# Reading a nanobody's interface with aspartate 1-decarboxylase

The starting design is a 112-residue nanobody that sits against bacterial aspartate 1-decarboxylase using its three binding loops, CDR1 to CDR3, and part of its framework. Every structure and outcome here is an in silico prediction, not a measurement of binding.

Target sequence: MKRYLRAKLHNATVTGKELFYSGSIQLDPDLMDAVGFEPYEIVLVINLANAHRFETYINPGKRGSREVILQGGTARLGEVGDKLIIMSFVWAEALPDKPKVVFLGEGNRIEQ

Starting nanobody: EVQLVESGGGLVQAGGSLRLSCVASGITISNNLLAWYRQPPGNERDWVATIFRDTTNYADSVKGRFTVSRDNAKNTLYLQMNSLEPEDTATYYCWDNNDDIWGQGTLVTVSS

Structure prediction before any mutation:
């Protein structure tokens, strides 16, 4: 049994921070759907601006907003404008399907 | 000129069906995240369905009744609406997330 990358959202730009909410990363459901993330899924987040790596869960935000919001304690781990890599994993006995990878461009628009 | 133009709306009795079309001109929508939204009279615009690559997603209120699809050769997005209910009465809009372009809308009225 090994842990494999299942999904990766690349170059997600932090659009907001909400310190006094429950700790999470809030994502536009359009972005979640594109990469195959689910509500409350535990993800590893890498902040490319400061090299912080942290785990949190996904909280769905407003669909179509393109927002990526650091909530609760994660609000201390980045700033608006920072680029993130957001990854989820799966435990499997054999090599699973290829991971879903989505790259974001300016304004968190989906590239490709 | 870049445009999205919806058509296919009209008056239909509850239980009936309609197919909406959204024709894009001036842009190619084949690889874009495309969505249908609707605005009931006097209310905010609500998400209905999204298509990206081979993945479709639906609002809970329309699952099993509505189907989103696209014809890349015709540069057209479709919404097949079955088992229509009076609560489906709204102006329906198509949206291209990648280009942030909205159509002008097509009115659907479902009578009881």
């Amino acid at each position: 049994m090994k842990r494999y990358l299942r999904a990766k959202l690349h170059n997600a730009t932090v659009t907001g921070k909400e310190l006094f909410y429950s700790g999470s990363i809030q994502l536009d459901p359009d972005l979640m759907d594109a990469v195959g993330f689910e509500p409350y899924e535990i993800v590893l987040v890498i902040n490319l601006a400061n090299a912080h790596r942290f785990e949190t869960y996904i909280n769905p935000g407003k669909r179509g907003s393109r927002e990526v919001i650091l909530q609760g304690g994660t609000a201390r781990l980045g700033e608006v404008g920072d680029k993130l890599i957001i990854m989820s994993f799966v435990w499997a006995e054999a090599l699973p399907d290829k991971p879903k990878v989505v790259f974001l461009g300016e304004g968190n628009r989906i590239e490709q | 000129e870049v445009q999205l133009v919806e058509s296919g709306g009209g008056l239909v009795q509850a239980g009936g069906s309609l197919r909406l079309s959204c024709v894009a001109s001036g842009i190619t929508i084949s690889n874009n995240l495309l969505a249908w939204y609707r605005q009931p009279p006097g209310n905010e615009r609500d998400w209905v369905a999204t298509i990206f690559r081979d993945t479709t997603n639906y609002a809970d209120s329309v699952k099993g009744r509505f189907t989103v699809s696209r014809d890349n050769a015709k540069n057209t997005l479709y919404l097949q609406m079955n088992s229509l209910e009076p609560e489906d009465t709204a102006t329906y809009y198509c949206w291209d997330n990648n280009d942030d372009i909205w159509g002008q809308g097509t009115l659907v009225t479902v009578s009881s």

Residues are numbered sequentially along each chain, not by an antibody numbering scheme.

In CDR1, Leu33 rests on the target's Asp30 and Ile110. In CDR2, Phe52 lies against the target's Ala34 and Ile110, and Asn57 against its Asp33. Framework Trp47 meets the target's Arg63. From CDR3, Trp95 leans on the target's Gly64, Asn97 makes a backbone hydrogen bond with its Arg66, and Asn98 bonds to the backbone of its Ile110.

Each trial makes two substitutions in the nanobody and is compared with the reference, the best design so far. Only a trial that outperforms the reference is carried forward.

## Around the target's Asp30 and Asp33

What happens on changing asparagine 32 to arginine in CDR1 and asparagine 57 to threonine in CDR2?

The variant performs about level with the reference in silico, so neither substitution is kept. Position 32 has no lasting contact in either form. Thr57 still lies against the target's Asp33 and adds a hydrogen bond to it, as suits a hydroxyl beside a carboxylate. However, the nanobody's Trp95 loses its contact with the target's Gly64, which may offset the new bond.

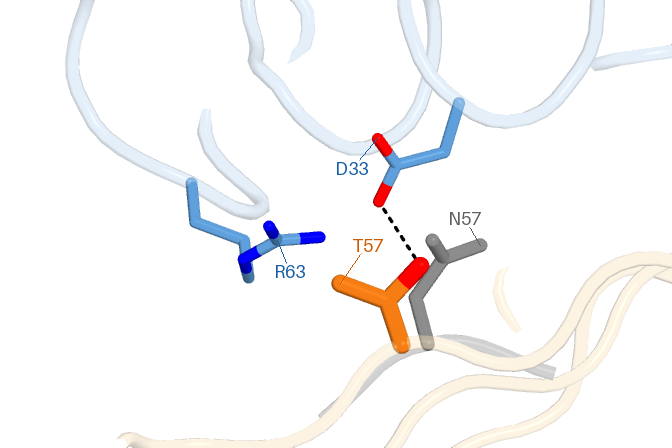
Asparagine 57 to threonine near the target's Asp33 and Arg63, with the old side chain gray, the new one orange and target residues blue. Each close-up shows one of several predicted models, with close polar atoms joined by dashes; the text follows the consensus of the predictions, so the two can differ.

How does the design respond to asparagine 31 to aspartate in CDR1 with threonine 50 to arginine in CDR2?

The result is a large predicted loss. Asn31 only grazes the target's Gln112, and Thr50 its Asp30 and Arg63, yet the variant has no reliable placement. A long arginine may crowd the space threonine occupies or repel the target's Arg63, though the new charge at 31 could also contribute.

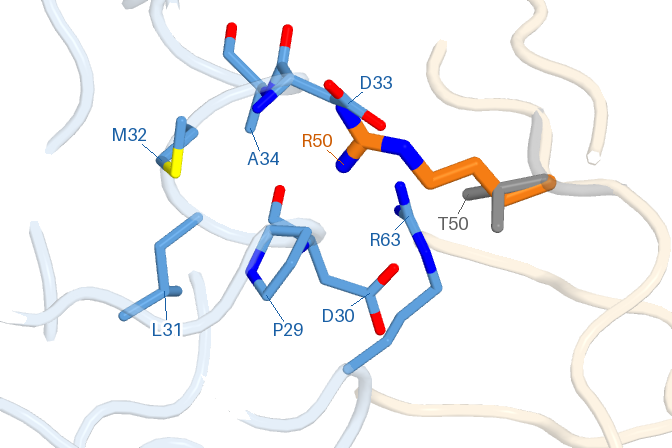
Threonine 50 to arginine, overlaid on the earlier pose, near the target's Asp30, Asp33 and Arg63.

What about leucine 33 to tryptophan in CDR1 and aspartate 100 to glutamine in CDR3?

This pair underperforms badly in silico, and its position on the target is uncertain. Leu33 fits against the target's Asp30 and Ile110, whereas Asp100 merely brushes its Arg66. The likelier cause is that a bulky indole ring overfills the leucine's place.

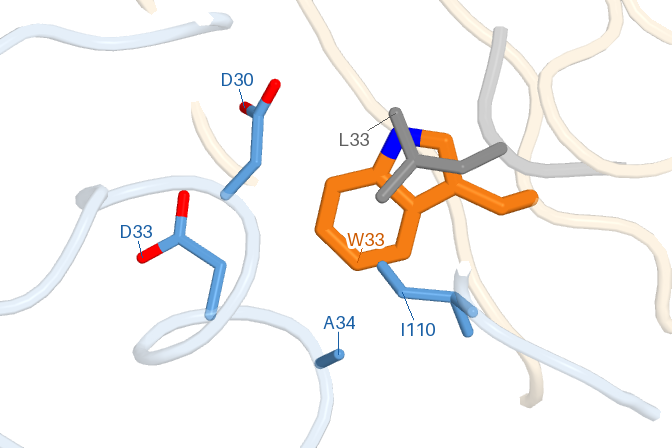
Leucine 33 to tryptophan beside the target's Asp30, Ala34 and Ile110.

## Between the target's Asp33 and Arg66

What follows from asparagine 57 to aspartate in CDR2 and asparagine 97 to arginine in CDR3?

A steep predicted loss follows, with no dependable pose. Asn57 lies against the target's Asp33, and Asn97 makes a backbone bond with its Arg66. Each substitution puts a charge near a like charge, so repulsion at either site is plausible.

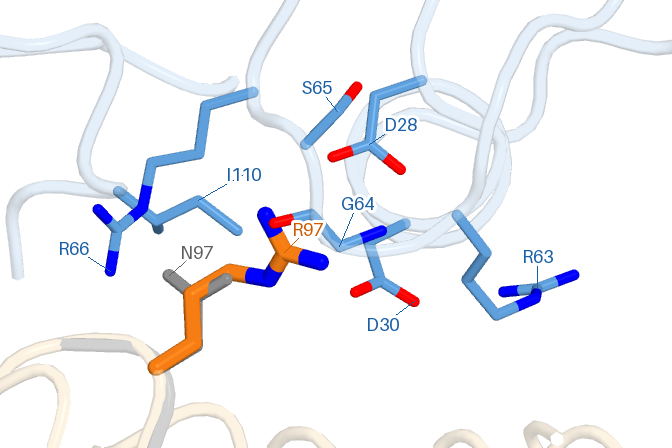
Asparagine 97 to arginine, overlaid on the earlier pose, near the target's Asp30, Arg66 and Ile110.

How do tryptophan 95 to histidine and asparagine 97 to isoleucine, both in CDR3, compare?

They underperform the reference by a wide margin in silico, and no convincing complex emerges. Histidine offers less surface than the tryptophan resting on the target's Gly64. Isoleucine, branched close to the main chain, might disturb the backbone bond with the target's Arg66.

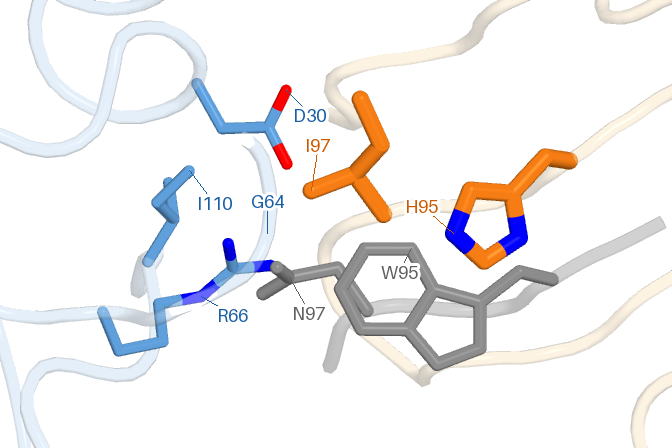
Tryptophan 95 to histidine and asparagine 97 to isoleucine, with the target's Asp30, Gly64, Arg66 and Ile110.

Within CDR2, what is the effect of arginine 53 to alanine and asparagine 57 to histidine?

The effect is a predicted loss, and the reference stands. Arg53 lightly touches the target's Val101 and Val102, while the short alanine makes no steady contact. His57 sits against the target's Asp33 just as asparagine does. Arginine's reach may matter, but these small contact changes do not settle the cause.

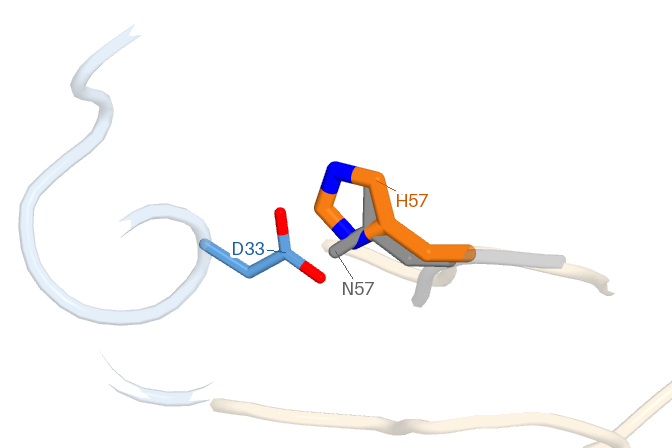
Asparagine 57 to histidine next to the target's Asp33.

What comes of asparagine 97 to tyrosine and asparagine 98 to aspartate in CDR3?

The variant outperforms in silico and becomes the reference, carrying both substitutions forward. Tyr97 keeps the backbone bond with the target's Arg66, packs against its Asp30, Leu31, Arg66 and Ile110, and hydrogen-bonds to the backbone of its Asn108. A ring tipped with a hydroxyl suits this mix of nonpolar surface and polar groups.

Asp98 retains the bond to the target's Ile110 backbone and adds a backbone bond with its Arg109. The nanobody's Asn31 also settles against the target's Gln112. Tyrosine's broad contact looks like the main contribution, although the trial does not isolate it.

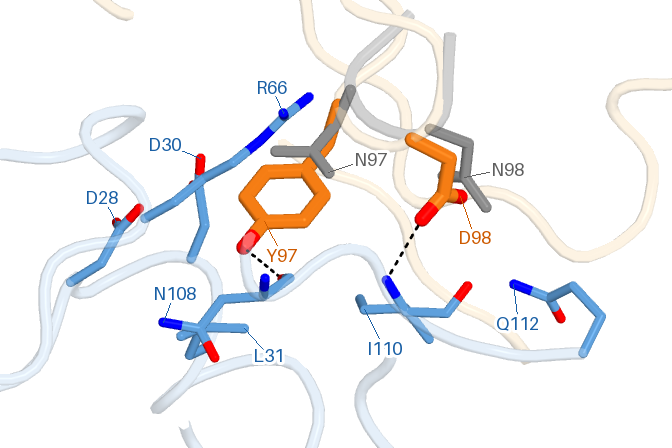
Asparagine 97 to tyrosine and asparagine 98 to aspartate, with the target's Asp30, Leu31, Arg66, Asn108 and Ile110.

## Along the target's strand from Asn108 to Ile110

At the same CDR3 positions, what do tyrosine 97 to glycine and aspartate 98 to tyrosine do?

They bring a large predicted loss and leave the pose unresolved. Glycine has no side chain to cover the target's Leu31 and Ile110, and it makes the loop more flexible. A ring at 98 may also fit poorly where aspartate bonds along the target's strand.

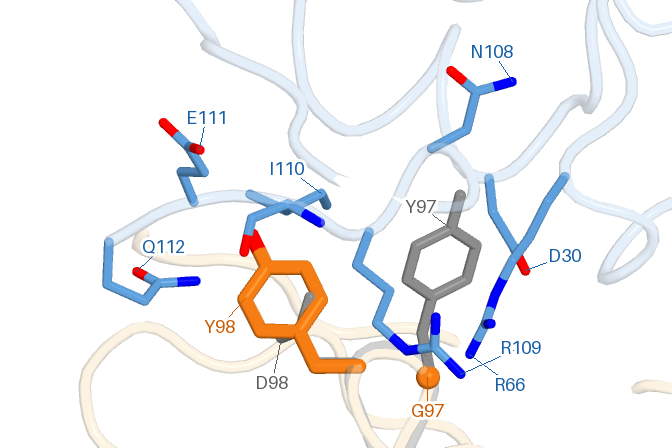
Tyrosine 97 to glycine and aspartate 98 to tyrosine, overlaid on the earlier pose, near the target's Arg66, Arg109 and Ile110.

How does asparagine 31 to leucine in CDR1 fare alongside tyrosine 97 to glutamine in CDR3?

The combination heavily underperforms in silico, with no trustworthy placement. In the reference, Asn31 touches the target's Gln112 and makes a backbone bond with it, which leucine could in principle keep. Glutamine can form hydrogen bonds but lacks tyrosine's broad, flat face, making position 97 the stronger suspect.

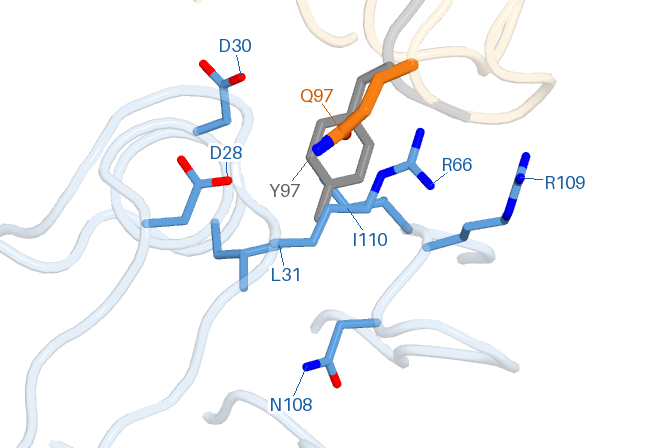
Tyrosine 97 to glutamine among the target's Asp30, Leu31, Arg66, Asn108 and Ile110.

What results from asparagine 57 to phenylalanine in CDR2 and tyrosine 97 to phenylalanine in CDR3?

The predicted loss is again large, and the nanobody has no well-defined pose. Phe97 keeps the ring but lacks the hydroxyl that probably bonds to the target's Asn108 backbone. Phe57 brings a bulky nonpolar group to the target's charged Asp33. Either could be responsible, so this does not prove the hydroxyl essential.

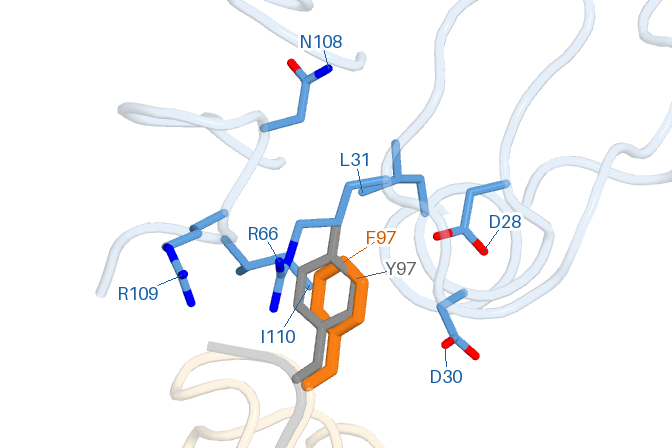
Tyrosine 97 to phenylalanine near the target's Leu31, Arg66, Asn108 and Ile110.

And phenylalanine 52 to glutamate in CDR2 with aspartate 98 to serine in CDR3?

This variant underperforms severely in silico and cannot be placed with confidence. Phe52 covers the target's nonpolar Ala34 and Ile110, where a carboxylate would probably be costly to bury. Serine may also be too short to reproduce aspartate's bond to the target's Ile110 backbone.

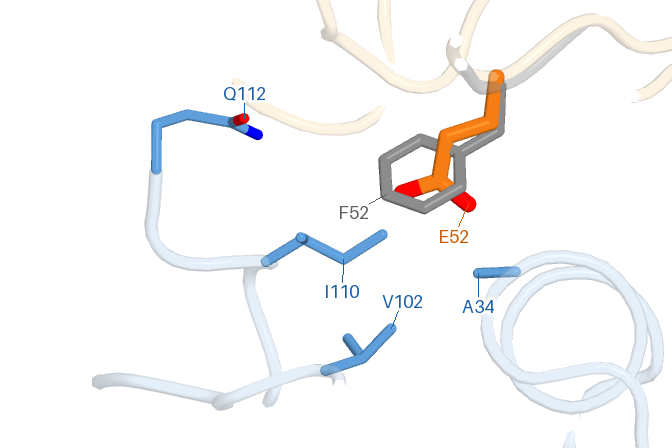
Phenylalanine 52 to glutamate, overlaid on the earlier pose, near the target's Ala34, Val102 and Ile110.

## The edges of CDR2 and CDR3

What changes with threonine 55 to asparagine in CDR2 and aspartate 99 to tyrosine in CDR3?

There is a predicted gain, and both substitutions enter the reference. Like threonine, Asn55 skims the target's Asp33 and Lys100, and it now brushes Ala34 too. Position 99 has only a glancing contact with the target's Arg66 before and after, while the nanobody's Asn31 stops packing on the target's Gln112. These contacts do not explain the gain.

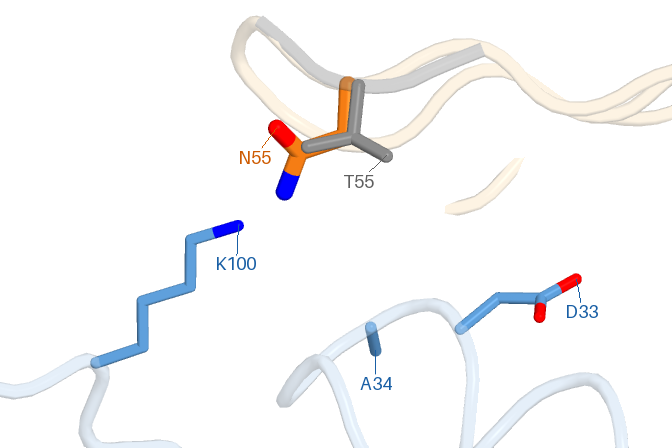
Threonine 55 to asparagine beside the target's Asp33, Ala34 and Lys100.

Where do aspartate 98 to asparagine and aspartate 100 to asparagine, both in CDR3, lead?

They lead to a variant that outperforms in silico and takes over as the reference. Asn98, the starting residue restored, keeps the backbone bonds with the target's Arg66 and Arg109, the packing on Arg109 and the bond to Ile110's backbone. It also packs against the target's Ile110. Position 100 still only grazes the target's Arg66.

Elsewhere, the nanobody's Asn55 gains hydrogen bonds to the target's Lys100 and Ala34 backbone, and Trp95 reaches the target's Asp30. Neutral amides may let the whole nanobody seat more closely, but the credit cannot be divided between them.

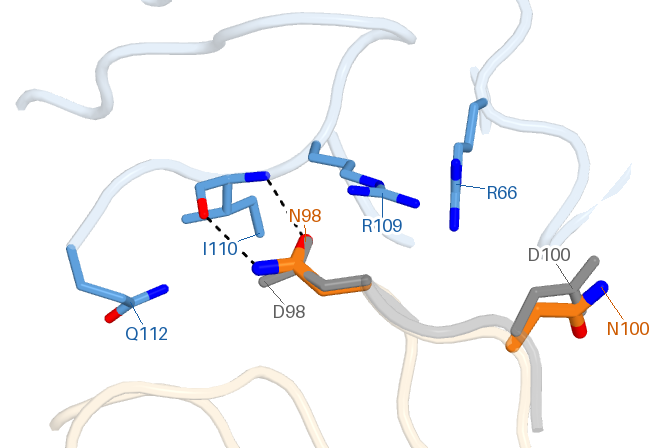
Aspartate 98 to asparagine and aspartate 100 to asparagine, with the target's Arg66, Arg109 and Ile110.

## Around the target's Val102 and Ile110

What is the outcome of phenylalanine 52 to valine in CDR2 and tyrosine 97 to arginine in CDR3?

It is a large predicted loss, without a credible pose. Phe52 now spans the target's Ala34, Val102 and Ile110, a patch valine is probably too small to cover. Arg97 gives up the ring and brings positive charge near the target's Arg66 and Arg109.

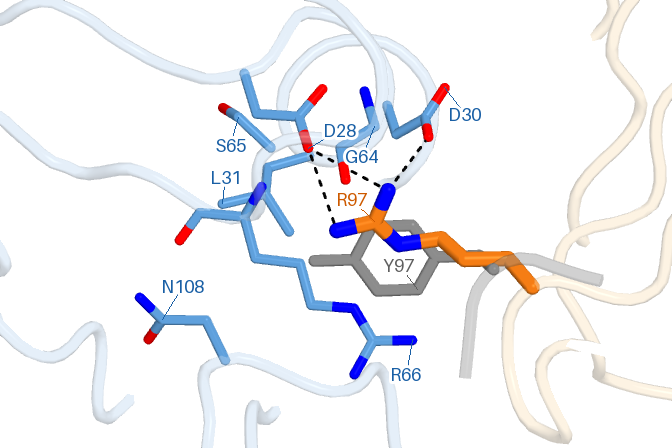
Tyrosine 97 to arginine near the target's Asp30, Leu31, Arg66 and Asn108.

How do phenylalanine 52 to methionine in CDR2 and asparagine 98 to glycine in CDR3 perform?

They greatly underperform in silico, and the placement is again uncertain. Methionine is nonpolar but may not match a rigid ring against the target's Ala34, Val102 and Ile110. Glycine removes the side chain lying on the target's Arg109 and Ile110 and may loosen the loop.

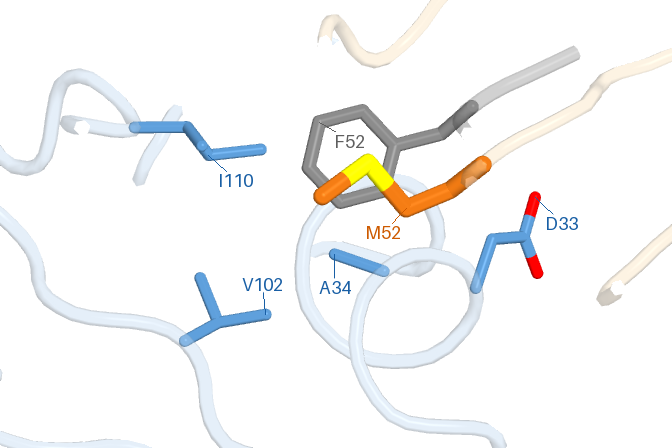
Phenylalanine 52 to methionine beside the target's Ala34, Val102 and Ile110.

What happens with asparagine 31 to leucine in CDR1 and arginine 53 to tyrosine in CDR2?

The variant underperforms in silico and is set aside. Asn31 has no steady contact in this reference, whereas Leu31 packs on the target's Gln112 and makes a backbone bond with it. But Tyr53 drops arginine's hydrogen bond to the target's Val101 backbone, and the nanobody's Asn55 loses its bond to the target's Ala34. The CDR2 losses seem to outweigh the added CDR1 contact.

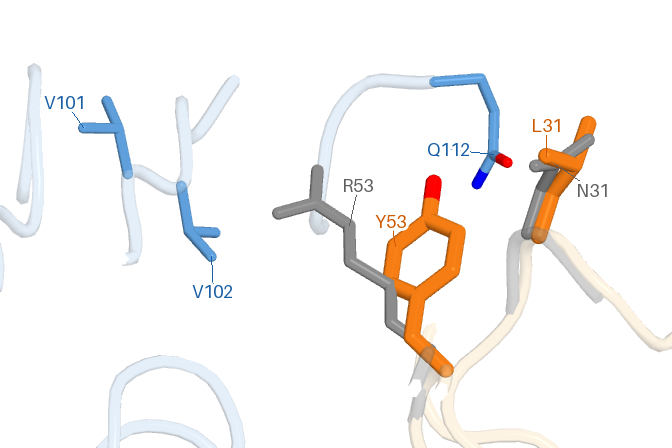
Arginine 53 to tyrosine and asparagine 31 to leucine, with the target's Val101, Val102 and Gln112.

## The resulting interface

The best design overall combines threonine 55 to asparagine, asparagine 97 to tyrosine, aspartate 99 to tyrosine and aspartate 100 to asparagine. It far outperforms the starting design in silico, and its interface is predicted with confidence.

Final nanobody: EVQLVESGGGLVQAGGSLRLSCVASGITISNNLLAWYRQPPGNERDWVATIFRDNTNYADSVKGRFTVSRDNAKNTLYLQMNSLEPEDTATYYCWDYNYNIWGQGTLVTVSS

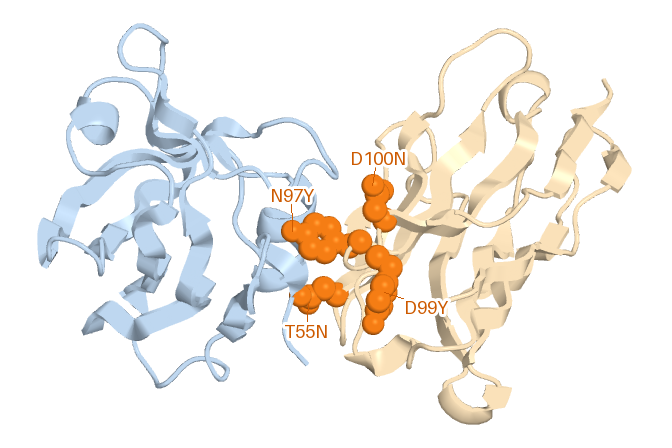
The whole final complex, with the target pale blue, the nanobody pale orange and side chains that differ from the start as orange spheres.

## What this target wants from a binder

The predictions favor nonpolar packing around the target's Ile110, supplied by a leucine at nanobody position 33 and aromatic rings at 52 and 97. Tyrosine suits 97, where it can also bond to the target's Asn108 backbone. At 98, they favor asparagine lying along the target's strand, with aspartate tolerated. Tryptophans at 47 and 95 cover the target's Arg63 and Gly64.

Around this core, the favored nanobody residues are polar: Arg53 reaching the target's Val101 backbone, Asn55 bridging its Ala34 and Lys100, and asparagine or threonine at 57 beside its Asp33. Uncharged residues at 99 and 100 accompany predicted gains despite little direct contact.

The predictions argue against extra bulk at 33 or 50, losing the ring at 52 or 97, glycine at 97 or 98, and charges placed beside like charges on the target. Because every trial changes two residues, these preferences remain inferences from paired substitutions.